# Reading an antibody interface, mutation by mutation

The target is a bacterial ribosomal protein eL8/eL30/eS12/Gadd45 domain-containing protein.

Target sequence: MNEAKIRTLLGLARRARKLAVGASAVEAHLRKQAIYLILLAEDAGANKERKLQNQLTSLQLKCPVIRYANKHDLGEILNHPDVAIIGVLDRHFADGIIMHAHFDGK

Starting Fv, numbered sequentially along its heavy (HC) and light (LC) chains: VH: EVKLVESGGGLVKPGGSLKLSCAASGFTFSNYWMSWVRQSPEKRLEWVAEVNRDGSAKYYPDTVTGRFTISRDNAKNILYLEMSSLRSEDTAMYYCTRPLSANIDSDPFKYWGQGTLVTVSA VL: DILLTQSPASLSASVGETVTITCRASENIGILFAWYQQKQGKSPQLLVYNIDKLAEGVPSRFSGSGSDTQFSLKINTLQPEDFGTYYCQHIGNVGTTFGGGTKLEIK

Structure prediction before any mutation:
Amino acid sequence: MNEAKIRTLLGLARRARKLAVGASAVEAHLRKQAIYLILLAEDAGANKERKLQNQLTSLQLKCPVIRYANKHDLGEILNHPDVAIIGVLDRHFADGIIMHAHFDGK
Amino acid sequence: EVKLVESGGGLVKPGGSLKLSCAASGFTFSNYWMSWVRQSPEKRLEWVAEVNRDGSAKYYPDTVTGRFTISRDNAKNILYLEMSSLRSEDTAMYYCTRPLSANIDSDPFKYWGQGTLVTVSA
Amino acid sequence: DILLTQSPASLSASVGETVTITCRASENIGILFAWYQQKQGKSPQLLVYNIDKLAEGVPSRFSGSGSDTQFSLKINTLQPEDFGTYYCQHIGNVGTTFGGGTKLEIK
């Protein structure tokens, strides 16, 4: 995982207005099928992860989900109080983040 | 070392049932989504089931929906595939697979077991 | 659903040759694209992920490339251990699609 490049890409995507920040914005954009990647804070909690998976299943969406950082770190990157969930609204930003996100947890 | 060992394959008649097991070791099993992939006699690969980390979300293609059930026992490090209403087209080698990454739920399959053969024949 | 069409279906080549295998997607896809090698009697093995990233332990004579709908696996200077079947894969959130395979045989 290259955290510095992911942080840079998130900052660029925010400035380009290509992020849905928070659960309400993510839900709205999922219903429009406008999300190419979801970032979920590792400390978002099991209830939020289950709610997200239920939403994806019910909408029959093929959208990758990456567990990344924590709520505080995402908040700092986005100049927003603690952020549990982010939707990426552009395929090129999403692919760039995925390229740097792989982590083998063994 | 990461190991995945499938078992429970065999010969069954059409309409029959079978339960496959996959014993996992060498990694933290509960951190990973797990999948089953089958390979037909014609060597076609098909994903047939996926389950999230805690077993609460399960996914299937239309070809097996309603007939196959994936499950996991994180205390025993075992992945399961229950198959019912089996058809001749379900004849395949069934592989247990683990993704490359723990933190991504749409990932390539880095580790594969040796497979267990299921034959559905009259 | 995304269809993956591999070509050629089979290919004969000699040790030392360079070959290219192609995979075409029925619509534009992103970076979640991989290649697998399967040797006779063995399980598939991950070769390439994210289009052009070599999996751990894969020799540098393998390379992946492509974008949108067109993807390729190139094998430089074929070795005896490279003969087998190659599969492309598109990886989705709740499932995945494999190509039909390309069998690479010794000439």

All structures and binding changes here are computational predictions, not observations.

## Step 1: LC G30N + LC N93R

What do larger side chains in CDR-L1 and CDR-L3 do?

Prediction: Computed binding goes up, making this the baseline. LC N93 only rests against target K62; arginine also reaches target L56 and C63 and hydrogen-bonds to Q53, T57 and the L61 backbone. LC N30 merely grazes target D95, so arginine is the likelier contributor.

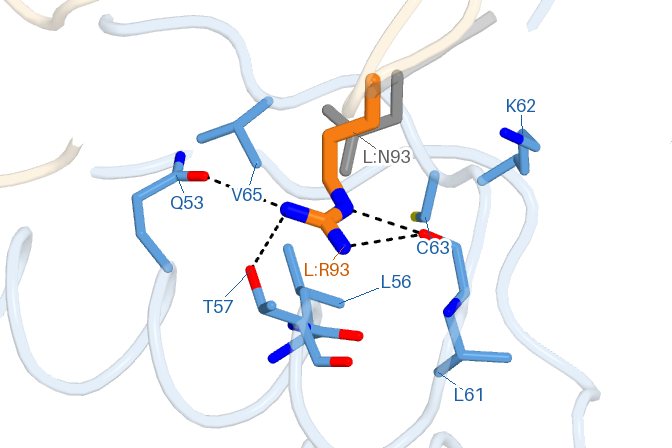
LC N93R (old side chain gray, new orange) with target Q53, T57 and K62 (blue). Here and below, any dashes link polar atoms that lie close in one sampled model; a bond that most other predictions lack is treated as absent in the text.

## Step 2: HC S101T + HC D105T + LC V94Y

How about two threonines in CDR-H3 and a tyrosine in CDR-L3?

Prediction: The variant scores below the baseline. LC Y94 gains contacts with target Q33 and L61. However, HC T101 loses serine's packing against target H102 and F103, and HC T105 loses aspartate's hydrogen bond to target Q53.

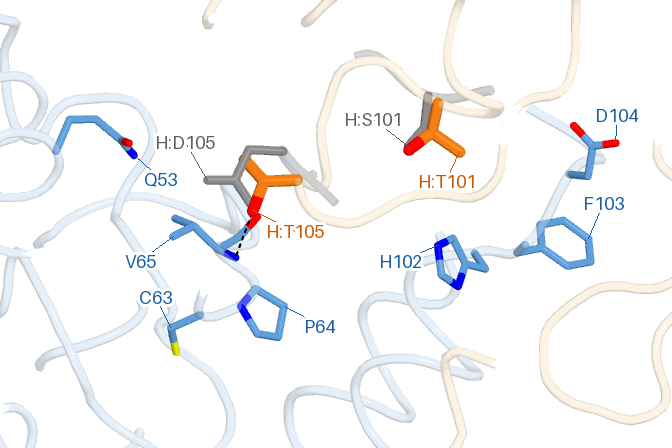
HC D105T + HC S101T with target Q53, V65 and H102.

## Step 3: HC S101L + LC L32I

Does the target suit leucine in CDR-H3 and isoleucine in CDR-L1?

Prediction: This is expected to be a much weaker binder. HC residue 101 loses target F103, and LC residue 32 loses target P64. Shape seems to matter more than hydrophobicity alone.

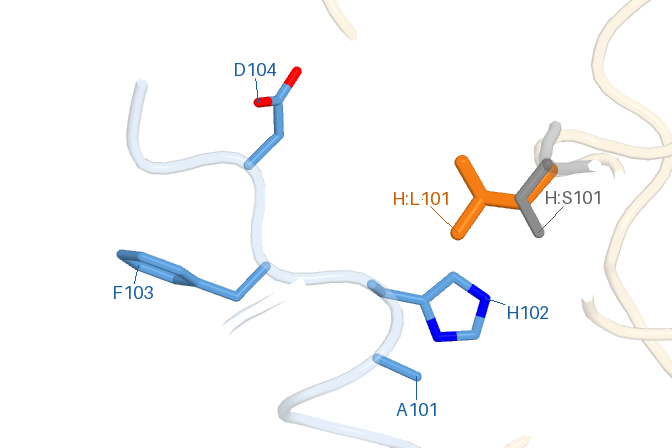
HC S101L with target H102 and F103.

## Step 4: HC Y59D + LC I31H + LC N50F

What if CDR-H2 loses a ring while CDR-L1 and CDR-L2 each gain one?

Prediction: The calculation strongly disfavors this and finds no reliable pose. LC I31 had nestled against target I98 and M99, which may suit polar histidine poorly. The other two positions had only glancing contacts.

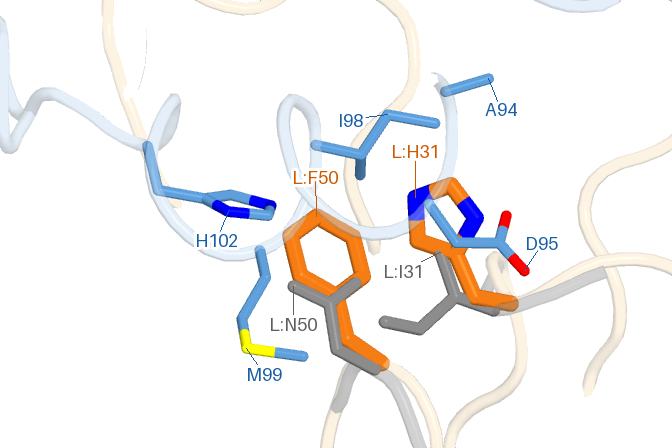
LC I31H + LC N50F, overlaid on the earlier pose, with target I98, M99 and H102.

## Step 5: HC N103G + LC L32Q

What follows from glycine in CDR-H3 and glutamine in CDR-L1?

Prediction: Computed binding goes down sharply, leaving the pose uncertain. Glycine may loosen the backbone pairing of HC N103 with target R67, while glutamine puts a polar group where leucine met target P64 and I98.

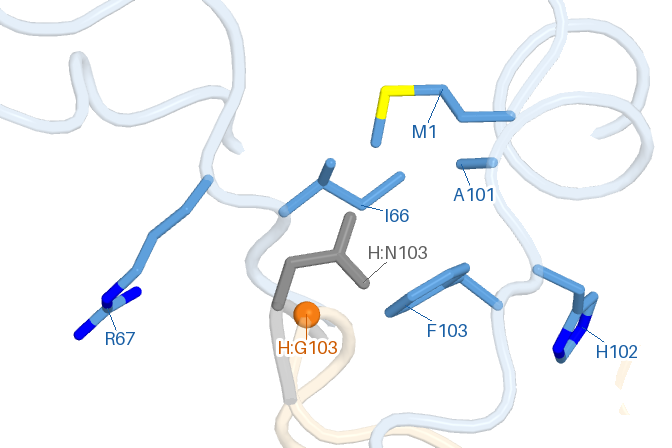
HC N103G with target R67, A101 and F103.

## Step 6: HC S56P + HC D107Q

Suppose CDR-H2 takes a proline and CDR-H3 sheds a charge?

Prediction: A weaker binder is expected. The hydrogen bond from HC D107 to target H102 disappears, as does the faint touch of HC S56 on target R50. A new salt bridge between HC K110 and target D104 apparently cannot compensate.

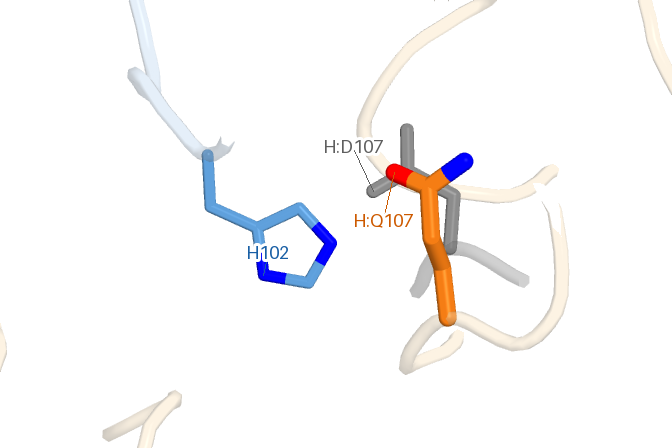
HC D107Q with target H102.

## Step 7: HC R98M + HC L100V + HC P108L

How do hydrophobic replacements on both flanks of CDR-H3 fare?

Prediction: They score far below the baseline. Methionine cannot keep the salt bridge from HC R98 to target D104. The other positions touch target H102 much as before, though losing proline could alter the loop's stability.

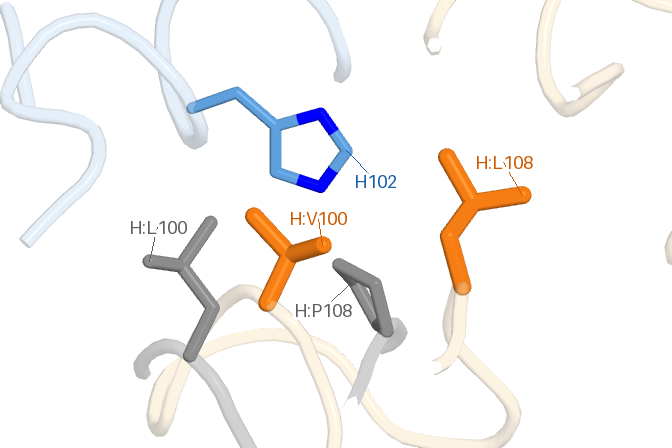
HC L100V + HC P108L with target H102.

## Step 8: LC N30K + LC I31L

What do neighboring lysine and leucine bring to CDR-L1?

Prediction: Computed binding goes down steeply. LC K30 finds target Q33 and Y36, but LC residue 31 exchanges target D95, I98 and M99 for R91. The loop appears to slide off its hydrophobic patch.

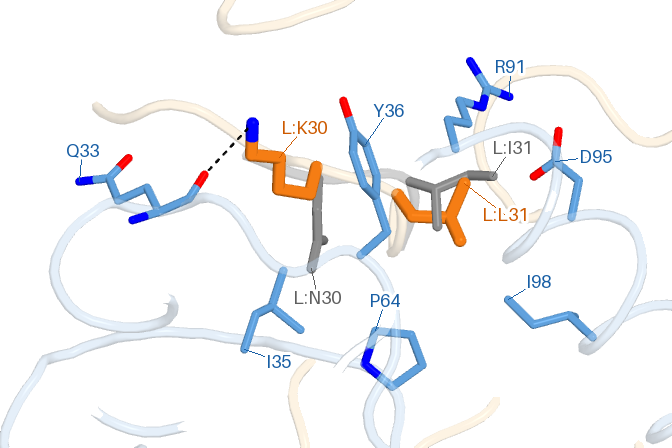
LC I31L + LC N30K with target Y36, R91 and D95, the old binder overlaid on the new pose.

## Step 9: HC S101Q + HC I104H

What about larger polar side chains in CDR-H3?

Prediction: The pair is heavily disfavored by the calculation. HC Q101 adds a hydrogen bond to the target F103 backbone, while HC residue 104 keeps target I66 but trades H102 for A101. Burying histidine there may be costly.

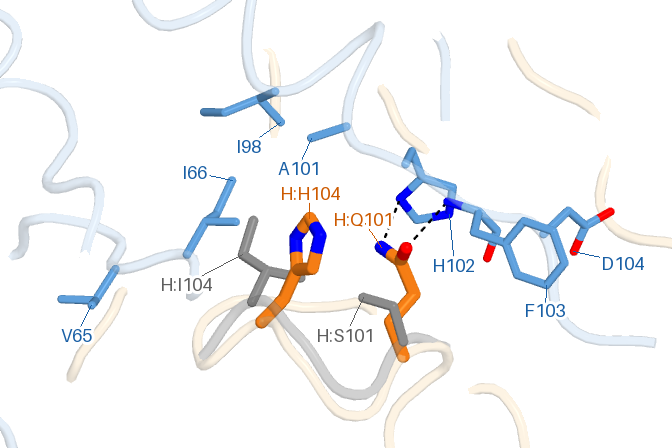
HC I104H + HC S101Q with target I66, A101 and F103.

## Step 10: HC D105T + LC I91E + LC V94Y

What happens when two mutations from step 2 join a CDR-L3 glutamate?

Prediction: This is expected to be a stronger binder, and all three mutations enter the baseline. LC E91 forms a salt bridge with target K62, where isoleucine had no lasting contact. HC T105 hydrogen-bonds to the target backbone at C63 as well as V65, and LC Y94 again meets target Q33 and L61.

The contrast with step 2 could reflect adding glutamate, keeping HC S101, or both. Hydrogen bonds from HC N31 and Y32 to the target's tail vanish here, as in several rejected variants, so they seem dispensable.

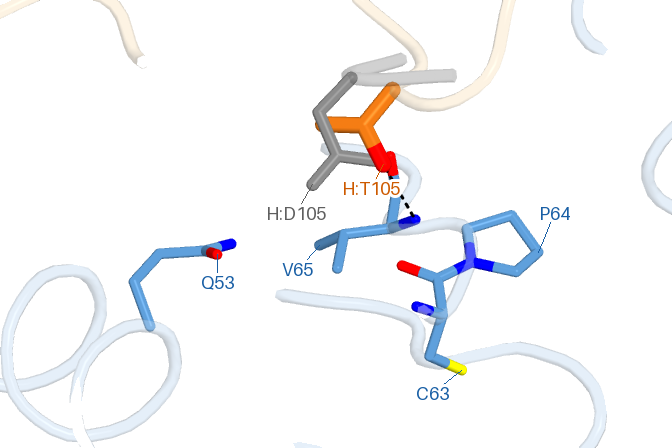
HC D105T with target C63, P64 and V65.

## Step 11: HC S106M + LC I31Y

How does extra bulk in CDR-H3 and CDR-L1 play out?

Prediction: The design scores far below the baseline. HC M106 keeps target P64 and adds K62. LC Y31 reaches target Y36 and R91 but gives up D95 and M99, suggesting that the ring fits isoleucine's site poorly.

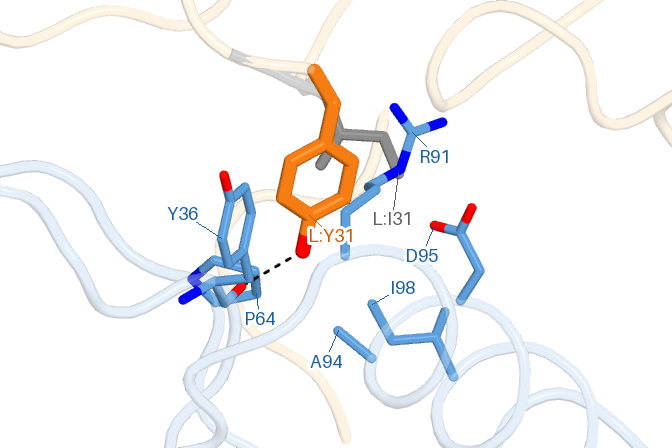
LC I31Y with target Y36, R91 and I98, the old binder overlaid on the new pose.

## Step 12: HC R53Q + LC I31Y + LC E91S

And that tyrosine alongside neutral replacements in CDR-H2 and CDR-L3?

Prediction: A far weaker binder is expected, with no dependable pose. Besides replacing LC I31, the mutations remove the charges that paired with target E49 and K62. Any of these could contribute.

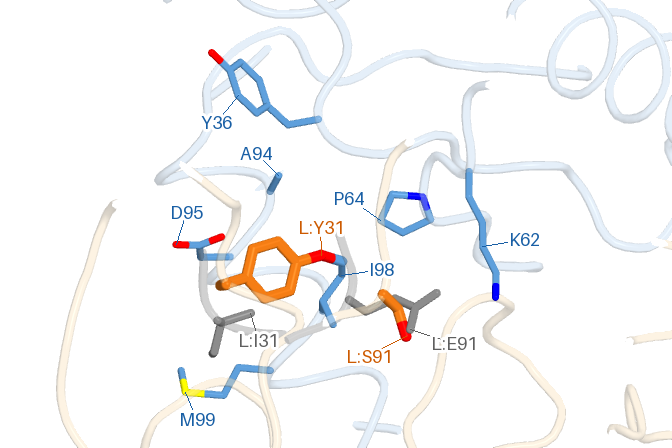
LC I31Y + LC E91S with target K62, D95 and I98.

## Step 13: HC S56D + HC I104D + LC G95K

What do new charges in CDR-H2, CDR-H3 and CDR-L3 do?

Prediction: Computed binding goes far down, and no clear pose emerges. HC D104 would put charge where isoleucine lay against target I66, A101 and H102. LC K95 might also repel target K62.

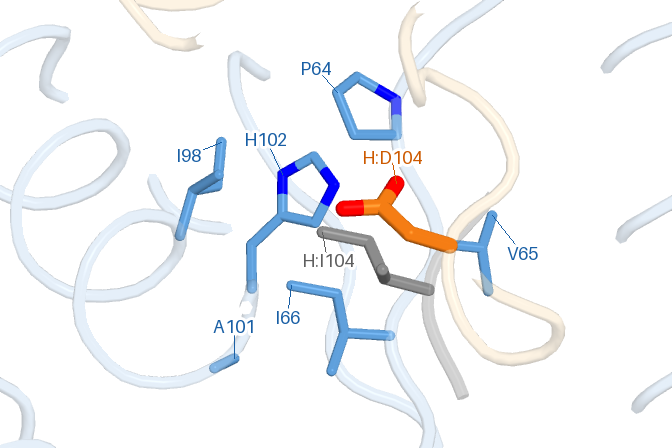
HC I104D with target I66, A101 and H102.

## Step 14: HC T105A + LC K53A

What if CDR-H3 and CDR-L2 each have a residue trimmed to alanine?

Prediction: The calculation strongly disfavors the pair and cannot place the antibody reliably. Alanine lacks the HC T105 hydroxyl that can bond to the target backbone. LC K53 only brushed target M99, though its role is not isolated.

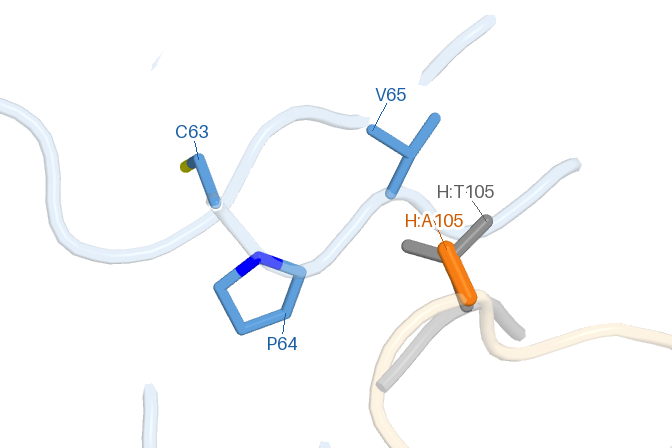
HC T105A with target C63 and V65.

## Step 15: HC Y59T + LC N50D

How do threonine in CDR-H2 and aspartate in CDR-L2 compare with the baseline?

Prediction: They score far below it. HC T59 keeps target K62 but loses tyrosine's hydrogen bond to target Q53 and its contact with T57. LC D50 still bonds to target H102, making the lost ring the likelier cause.

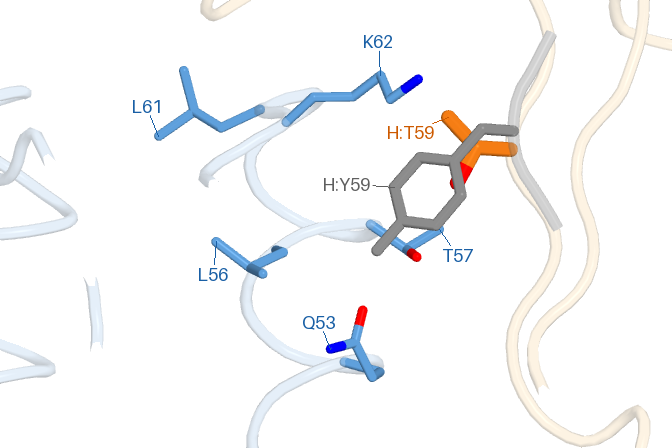
HC Y59T with target Q53, T57 and K62.

## The resulting design

The best design comes from step 10 and carries HC D105T + LC G30N + LC I91E + LC N93R + LC V94Y. It is expected to be a much stronger binder than the starting Fv.

Final sequence: VH: EVKLVESGGGLVKPGGSLKLSCAASGFTFSNYWMSWVRQSPEKRLEWVAEVNRDGSAKYYPDTVTGRFTISRDNAKNILYLEMSSLRSEDTAMYYCTRPLSANITSDPFKYWGQGTLVTVSA VL: DILLTQSPASLSASVGETVTITCRASENINILFAWYQQKQGKSPQLLVYNIDKLAEGVPSRFSGSGSDTQFSLKINTLQPEDFGTYYCQHEGRYGTTFGGGTKLEIK

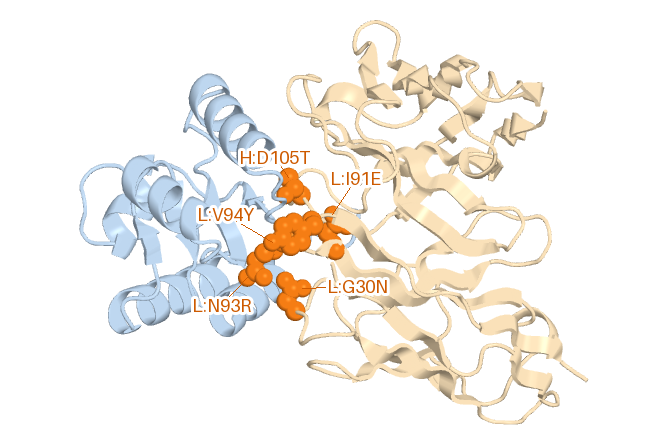
The final complex, with the target pale blue, the binder pale orange and mutated side chains as orange spheres.

## What does this target want?

The predictions favor a CDR-H3 that pairs with the target's strand at V65 and R67 through HC T105 and N103, with hydrophobic HC I104 between them. They also favor aliphatic LC I31 and L32 against target P64, I98 and M99.

Around this core, they favor complementary charges: LC E91 opposite target K62, and HC R53 opposite target E49. Tyrosines at HC 59 and LC 94 combine packing with hydrogen bonds, HC D107 bonds to target H102, and LC R93 ends up pairing with the target K62 backbone.

Designs that reshape LC I31 or L32, put polar groups at HC 104, enlarge HC S101 or shorten HC Y59 are disfavored. Because every step combines mutations, these preferences for individual positions remain inferences.